Reading a Nanobody Interface with the Antiterminator Rof

A histidine on one helix of the target lay at the center of this site, ringed by side chains from the nanobody's loops and framework. The target was Rof, a transcriptional antiterminator from the Bacteroidota/Chlorobiota group. Every structure and verdict here came from prediction, with no affinity measured.

Target sequence: MSDSYRPIDCSLYDHYEAWATLRTVVHLEHVSEDGTPQASEGRIVDLFLRGKEEWLRLDDDTEVRLDRIRSARGIPDASSR

Starting nanobody: QVQLVESGGGLVQAGGSLRLSCAASGATSSLSLMTWFRQAPGKEREFVAAVDLPGGSTTYLPSVKGRFTISRDNAKNTVYLQMSSLKPEDTAVYYCGGLGSDPDNGKVLFLYWGQGTQVTVSS

Backbone model:
């Protein structure tokens, strides 16, 4: 059974866009389509639409639908000292 | 919970300078990204600047780059926006924003906002 999509707050979208521009390594806690909890970590390399759904892509090619993100935070990257 | 309070707005002549402050209190360790947005009458809220709290890197709206500087005082949990070479087009309510998780609800993503501070630039 597929999830219904509801667009996220435009200001929240703009914050993900800021992280992408900054090349911040982010830790995301999210859920898969079937509701299974997942964690992903990486730099946001793209923000895009798939139909009406808003998505991000991490630098390991992981794609996450924005309305499925439950927690997000920036992480210090050792290489960015 | 996090509370954000802006200050430093006011009336200034074109070419002048202002320094806005955003004091963060509460569960501030949950914040990862601090931002400034602005909203002029009849316009959508517009991104101005951001600072990544873990790494300290910054980014700016192209039209303010070179005139505005975002910075952070880690000891005071305060983010600043130094505005120089102000133009009438910079007139807006400036909002401090913070992106983080609500520790009381665990993994719930939150976007915190201050009340806004008015900046008016007269020619």
């Amino acid at each position: 059974m597929s999830d219904s999509y509801r667009p996220i707050d435009c200001s929240l979208y703009d914050h993900y866009e800021a992280w992408a521009t900054l090349r911040t390594v982010v830790h995301l806690e999210h859920v898969s389509e079937d509701g299974t909890p997942q964690a992903s970590e990486g730099r946001i390399v793209d923000l895009f639409l798939r139909g009406k759904e808003e998505w991000l892509r991490l630098d390991d090619d992981t794609e996450v639908r924005l309305d499925r993100i439950r927690s997000a935070r920036g992480i210090p990257d050792a290489s960015s000292r | 919970q996090v509370q954000l309070v802006e200050s430093g707005g006011g009336l200034v002549q074109a070419g002048g300078s202002l320094r806005l402050s955003c004091a963060a209190s509460g569960a501030t360790s949950s914040l990862s990204l601090m931002t400034w947005f602005r909203q002029a009458p009849g316009k959508e809220r517009e991104f101005v600047a951001a600072v990544d709290l873990p790494g300290g890197s910054t980014t700016y709206l192209p039209s303010v780059k070179g005139r505005f500087t975002i910075s952070r005082d880690n000891a005071k949990n305060t983010v600043y926006l130094q505005m120089s070479s102000l133009k009438p087009e910079d007139t807006a309510v400036y909002y401090c924003g913070g992106l983080g998780s609500d520790p009381d609800n665990g993994k719930v993503l939150f976007l915190y906002w201050g009340q806004g501070t008015q900046v008016t630039v007269s020619s």

Residues were numbered sequentially along each chain, without an antibody numbering scheme. In the starting model, the binder's Leu33, Thr35, Phe37, Leu99, Leu111 and Trp113 surrounded that histidine, His15. CDR1 also covered the target's Trp19, CDR2 reached its loop residues Thr24, Ile75 and Pro76, and CDR3 ran along its strand at Arg70 to Ala72. Each step mutated the binder and was compared with the baseline, the best design so far.

Step 1 changed Asp52 to Glu, and the variant's predicted binding underperformed the baseline. In CDR2, Asp52 had rested against the target's Thr24 and hydrogen-bonded to it, whereas the variant could not be placed reliably. Since the charge was unchanged, the extra methylene may have spoiled a short polar contact.

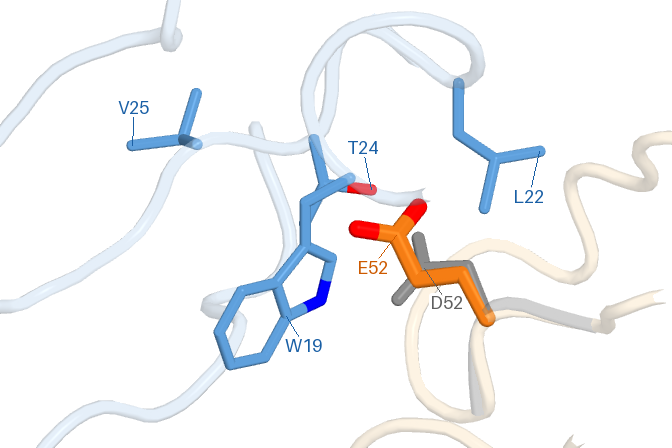
Asp52 to Glu, overlaid on the earlier pose, with the old side chain gray, the new one orange, and target Trp19, Leu22, Thr24 and Val25 blue. Each close-up shows one of several predicted models, with close polar atoms joined by dashes; the description keeps to bonds found in a majority of the models.

In step 2, with Ser32 to Asp, predicted binding went down. This CDR1 serine had touched the target's Trp19 and Arg73 and hydrogen-bonded to the backbone of Gly74. No dependable complex emerged with aspartate. Despite the nearby arginine, a carboxylate was perhaps a poor substitute for a small hydroxyl able to donate a hydrogen bond.

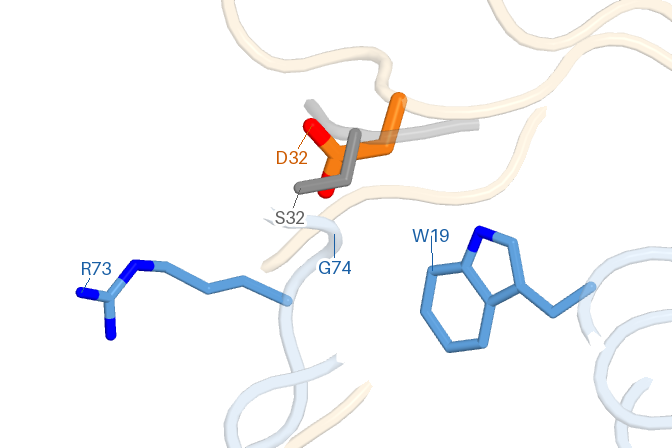
Ser32 to Asp, with target Trp19, Arg73 and Gly74.

With Asp52 to Leu and Lys107 to Tyr in step 3, modelled binding came out weaker than for the baseline. Leucine could not reproduce the hydrogen bond to target Thr24, while tyrosine replaced a CDR3 lysine lying against target Arg70. The new geometry was uncertain, and this pair alone could not show which mutation was responsible.

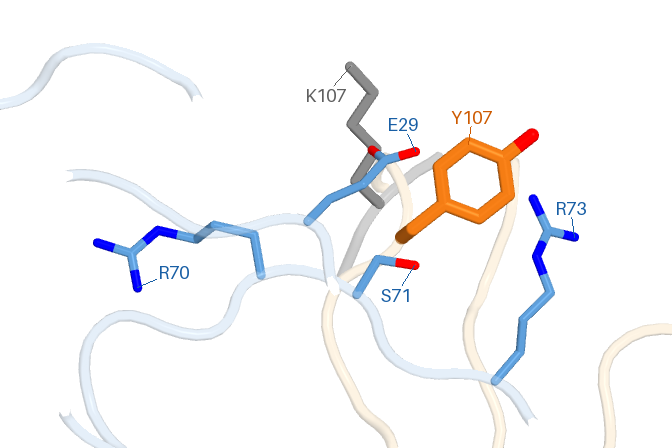
Lys107 to Tyr, overlaid on the earlier pose, with target Glu29, Arg70, Ser71 and Arg73.

Step 4 was Thr58 to Ile, which I'd call a predicted loser for binding. The CDR2 threonine had only grazed the target's Leu22, yet the variant had no trustworthy placement. So slight a contact did not explain the loss.

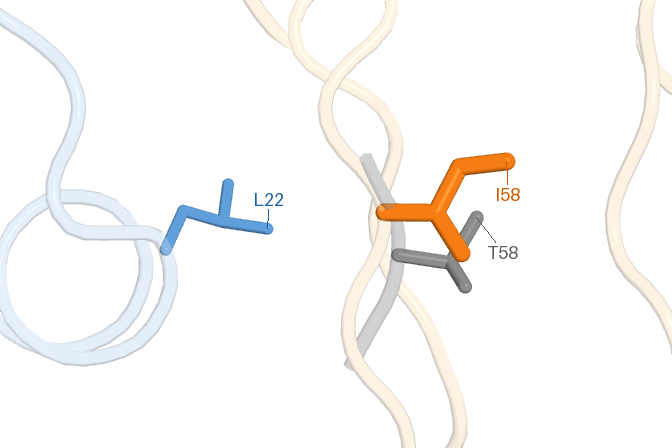
Thr58 to Ile, beside target Leu22.

Step 5 combined Thr58 to Lys with Leu99 to Tyr, and computed binding fell short of the baseline. Position 58 was peripheral, but Leu99 in CDR3 had nestled among the target's Leu12, His15 and Trp19. A bulky phenol might have crowded that patch, though the unreliable model and the accompanying mutation left the cause open.

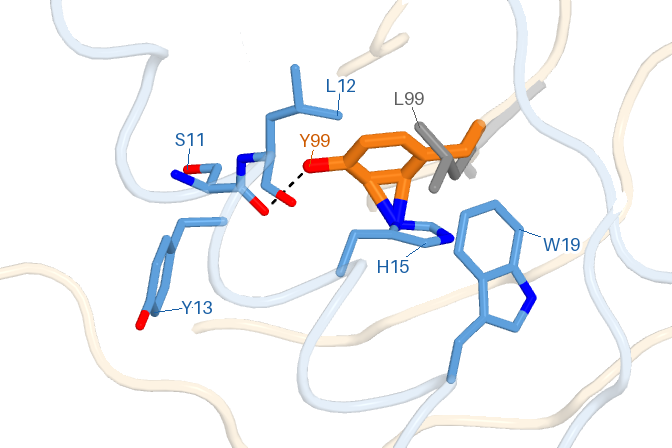
Leu99 to Tyr, with target Ser11, Leu12, Tyr13, His15 and Trp19.

In step 6, with Leu33 to Val and Leu111 to Phe, expected binding dropped. Leu33 in CDR1 had met the target's His15 and Trp19, and Leu111 in CDR3 its Ser11, Leu12 and His15. The variant's contacts could not be established. Shortening one side chain and enlarging the other may have upset the fit around the histidine.

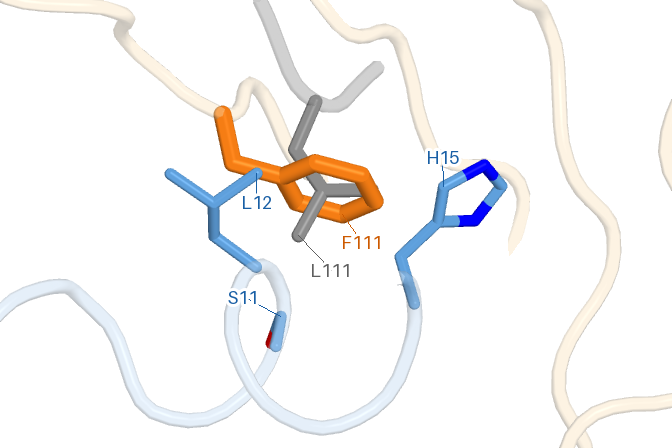
Leu111 to Phe, with target Ser11, Leu12 and His15.

With Asp52 to Leu alone in step 7, predicted binding came out weaker, again without a convincing complex. This mutation was therefore unfavorable even without its partner from step 3. Taken with the glutamate result, it suggested that target Thr24 suited a neighbor both short and polar. The starting design remained the baseline.

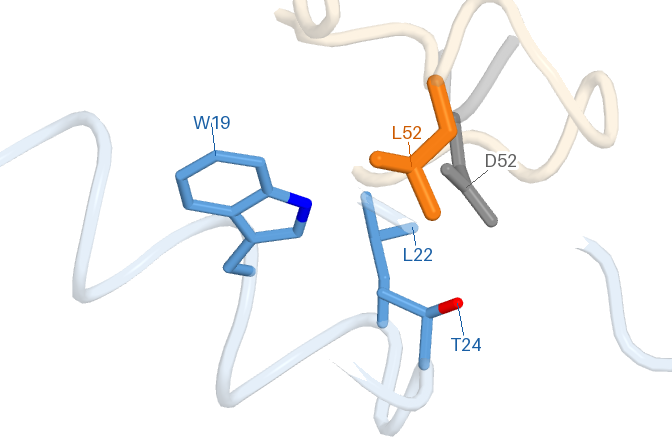
Asp52 to Leu, with target Trp19, Leu22 and Thr24.

Step 8 was Leu33 to Met, which I'd call a predicted winner. Methionine kept the contacts with target His15 and Trp19 and also reached Ala18, plausibly because a longer, unbranched chain could follow the helix surface. Elsewhere, the binder's Phe37, Phe47 and Thr59 gained contacts with the target's Ser11, Asp14 and Ala18, respectively, while its Asp52 and Pro54 lost packing against target Thr24 and Ile75. Met33 was carried forward.

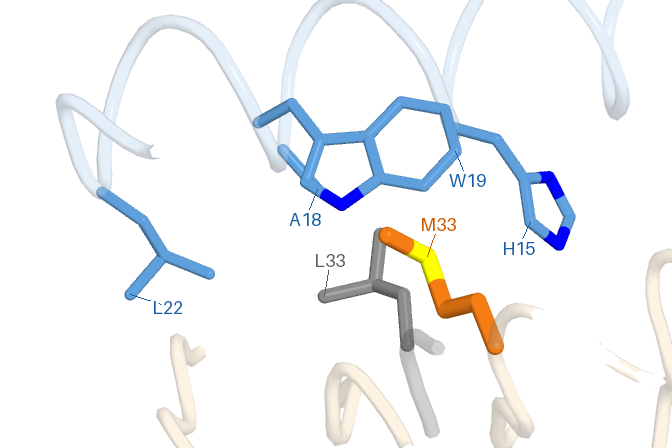
Leu33 to Met, with target His15, Ala18, Trp19 and Leu22.

Step 9 made Lys107 to Tyr by itself, and modelled binding paralleled the baseline. The lysine by now only brushed target Arg70, and tyrosine leaned on Ser71 instead. That exchange apparently offered little, and the baseline kept its lysine.

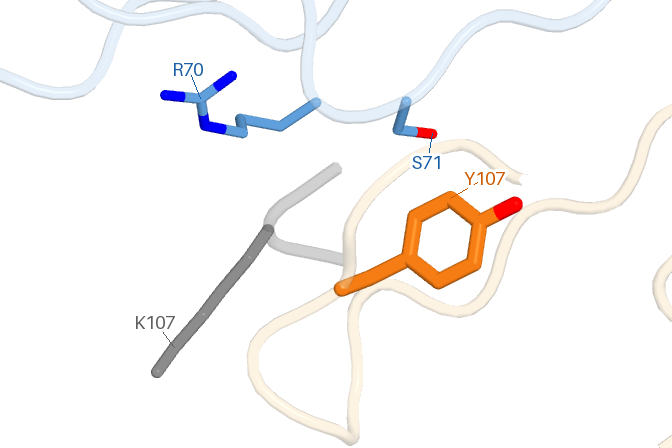
Lys107 to Tyr, with target Arg70 and Ser71.

In step 10, with Met33 to Tyr and Leu111 to Tyr, predicted binding went down sharply. Both original side chains had pressed against the target helix at His15, and the variant had no credible placement. Rigid rings with polar tips may have been too much for those spaces, although the two effects could not be separated.

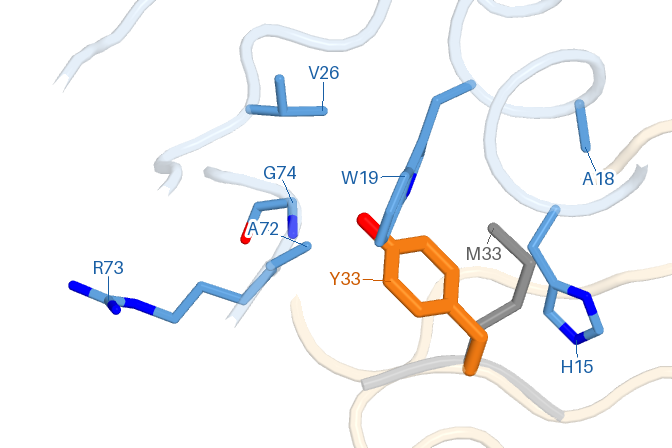
Met33 to Tyr, overlaid on the earlier pose, with target His15, Ala18, Trp19, Val26, Ala72, Arg73 and Gly74.

With Gly106 to Ser and Leu111 to Ala in step 11, computed binding came out far weaker, and the complex was poorly defined. Gly106 in CDR3 had scarcely met target Arg70, whereas Leu111 had covered Ser11, Leu12 and His15. Alanine could have left a hollow there, but losing glycine's flexibility could also have strained the loop.

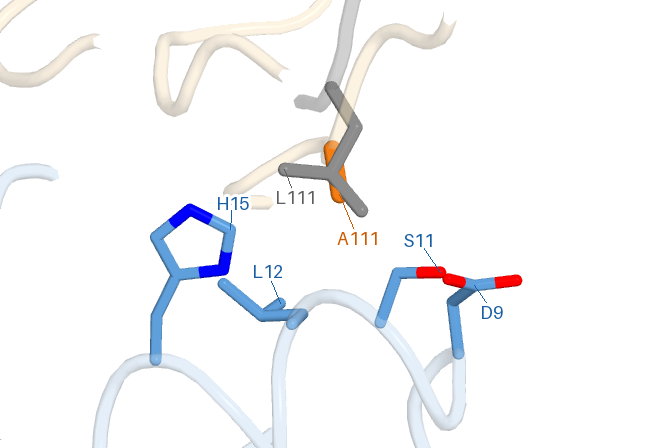
Leu111 to Ala, with target Asp9, Ser11, Leu12 and His15.

Step 12 paired Pro54 to Val with Val108 to Ile, a combination I'd call a winner for predicted binding. In CDR2, valine retained proline's contacts with target Gly74 and Pro76 and added Ile75, a suitable nonpolar partner. In CDR3, position 108 only skimmed target Arg70 before and after. The visible change was thus at position 54, but neither mutation was tested alone. Both entered the baseline.

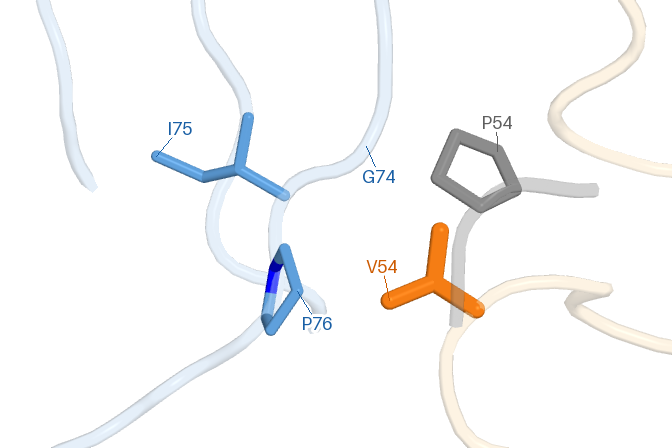
Pro54 to Val, with target Gly74, Ile75 and Pro76.

Step 13 changed Lys107 to Gly, and predicted binding outperformed the baseline. In that baseline, the lysine's backbone had hydrogen-bonded to target Ser71. Glycine barely reached that residue, and the binder's Ser57 also lost contact with target Leu22, so the contacts did not account for the gain. Glycine may have eased the CDR3 turn, or removed a positive charge near the target's arginines. Gly107 was kept.

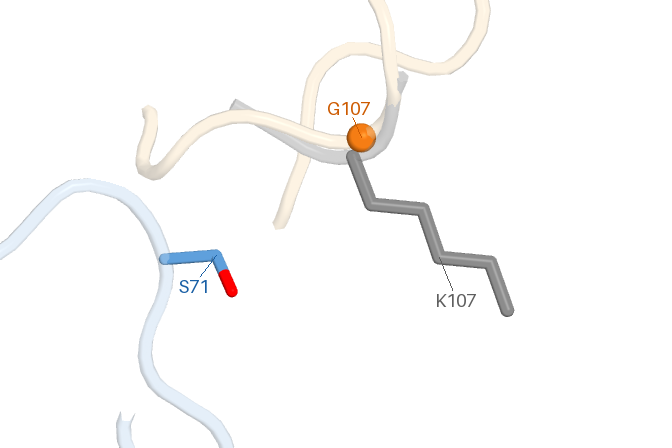
Lys107 to Gly, beside target Ser71.

In step 14, with Met33 to Phe and Thr35 to Leu, modelled binding fell steeply, leaving no reliable arrangement to inspect. Met33 had spanned the target's His15, Ala18 and Trp19, while its CDR1 neighbor Thr35 had touched and hydrogen-bonded to His15. The pair added bulk and removed a hydroxyl, either of which could have mattered.

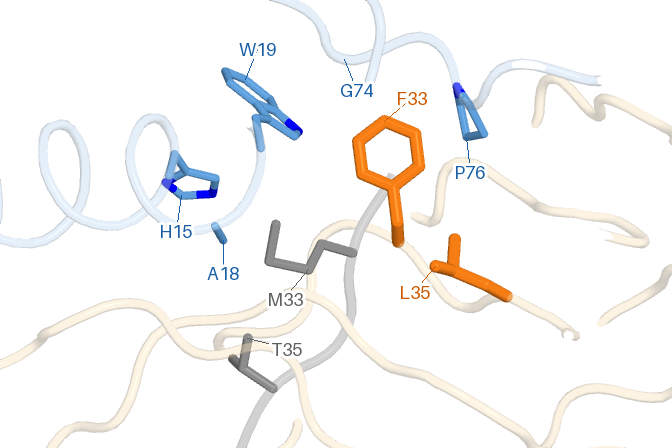
Met33 to Phe and Thr35 to Leu, with target His15, Ala18, Trp19, Gly74 and Pro76.

With Val54 to Leu and Ile108 to Gly in step 15, expected binding came out far weaker. Leucine still met target Gly74, Ile75 and Pro76, and glycine lightly touched Arg70 and now Ser71, while the binder's Asp52 lost its packing against target Thr24. These modest shifts hardly explained so large a decline. One possibility was that three consecutive glycines, at 106 to 108, left CDR3 too floppy.

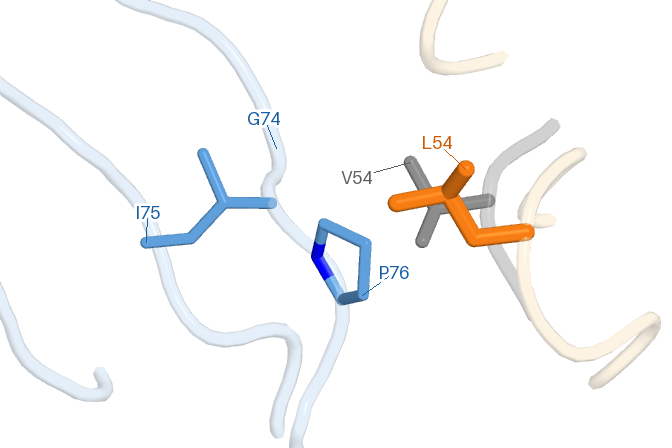
Val54 to Leu, with target Gly74, Ile75 and Pro76.

Step 16 was Met33 to Phe alone, which I'd call a heavy loser for predicted binding. Methionine's fit against target His15, Ala18 and Trp19 gave way to an uncertain complex, so the ring did harm even with Thr35 intact. Leucine, methionine and phenylalanine are all hydrophobic, which suggested that shape and flexibility decided this position.

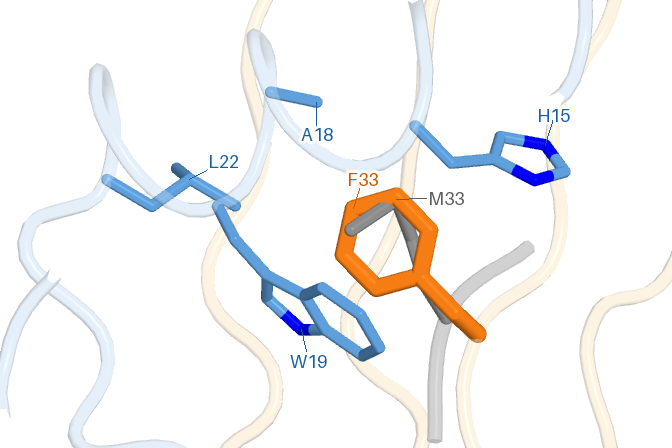
Met33 to Phe, with target His15, Ala18, Trp19 and Leu22.

Step 17 changed Leu109 to Asp, and computed binding underperformed the baseline by a wide margin. The CDR3 leucine had lain against the target's Leu12, Ser71 and Ala72. Aspartate kept the Ser71 contact and the main-chain hydrogen bond with Arg70, and added a hydrogen bond to the Ala72 backbone, but gave up the packing against Leu12 and Ala72. Elsewhere, despite some new contacts, the binder's Ser32 lost its hydrogen bond to target Gly74, and Asp52 its packing on target Thr24. The added bond probably could not repay the cost of placing a charge on a nonpolar patch.

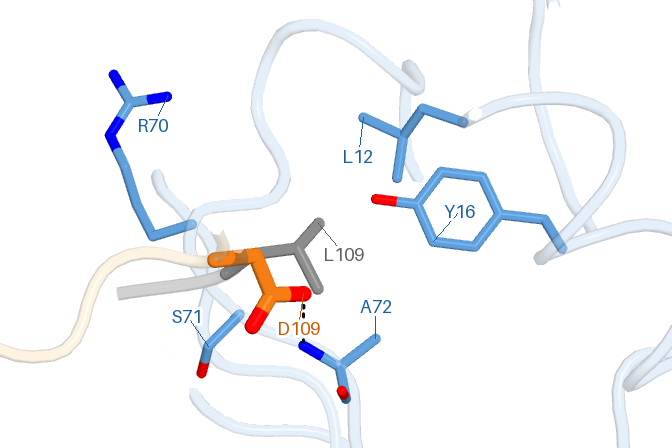
Leu109 to Asp, with target Leu12, Tyr16, Arg70, Ser71 and Ala72.

The best design overall was the baseline from step 13, carrying Leu33 to Met, Pro54 to Val, Lys107 to Gly and Val108 to Ile. It had a confidently modelled interface and was predicted to bind far better than the start.

Final nanobody: QVQLVESGGGLVQAGGSLRLSCAASGATSSLSMMTWFRQAPGKEREFVAAVDLVGGSTTYLPSVKGRFTISRDNAKNTVYLQMSSLKPEDTAVYYCGGLGSDPDNGGILFLYWGQGTQVTVSS

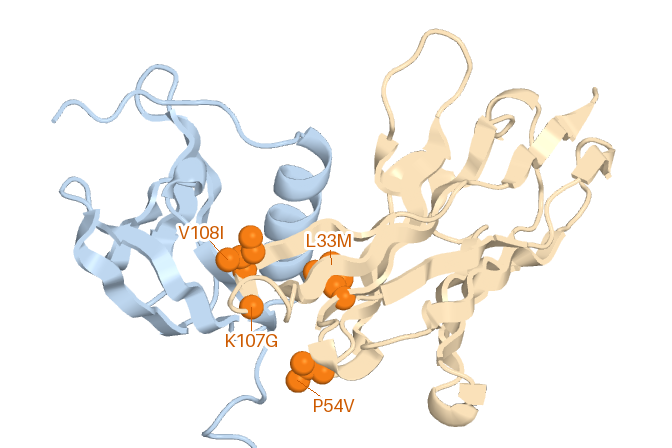
The whole final complex, with the target pale blue, the binder pale orange, and side chains differing from the start as orange spheres.

The predictions favored a binder that fitted closely around the target's His15 and Trp19. That meant flexible methionine at 33, hydrogen-bonding threonine at 35 and leucines at 99 and 111, although the last three were only ever changed in pairs. The framework aromatics Phe37, Phe47 and Trp113 completed the cover on the helix but went untested.

Around that center, the models favored a small hydroxyl at binder position 32 for the target's Gly74 backbone, a short polar aspartate at 52 for Thr24, and a hydrophobic leucine at 109 bridging Leu12 and the strand. They also favored Val54 together with Ile108, glycine at 107, and threonine at 58. They argued against an aromatic ring at 33, a longer or greasy side chain at 52, and a carboxylate at 32 or 109.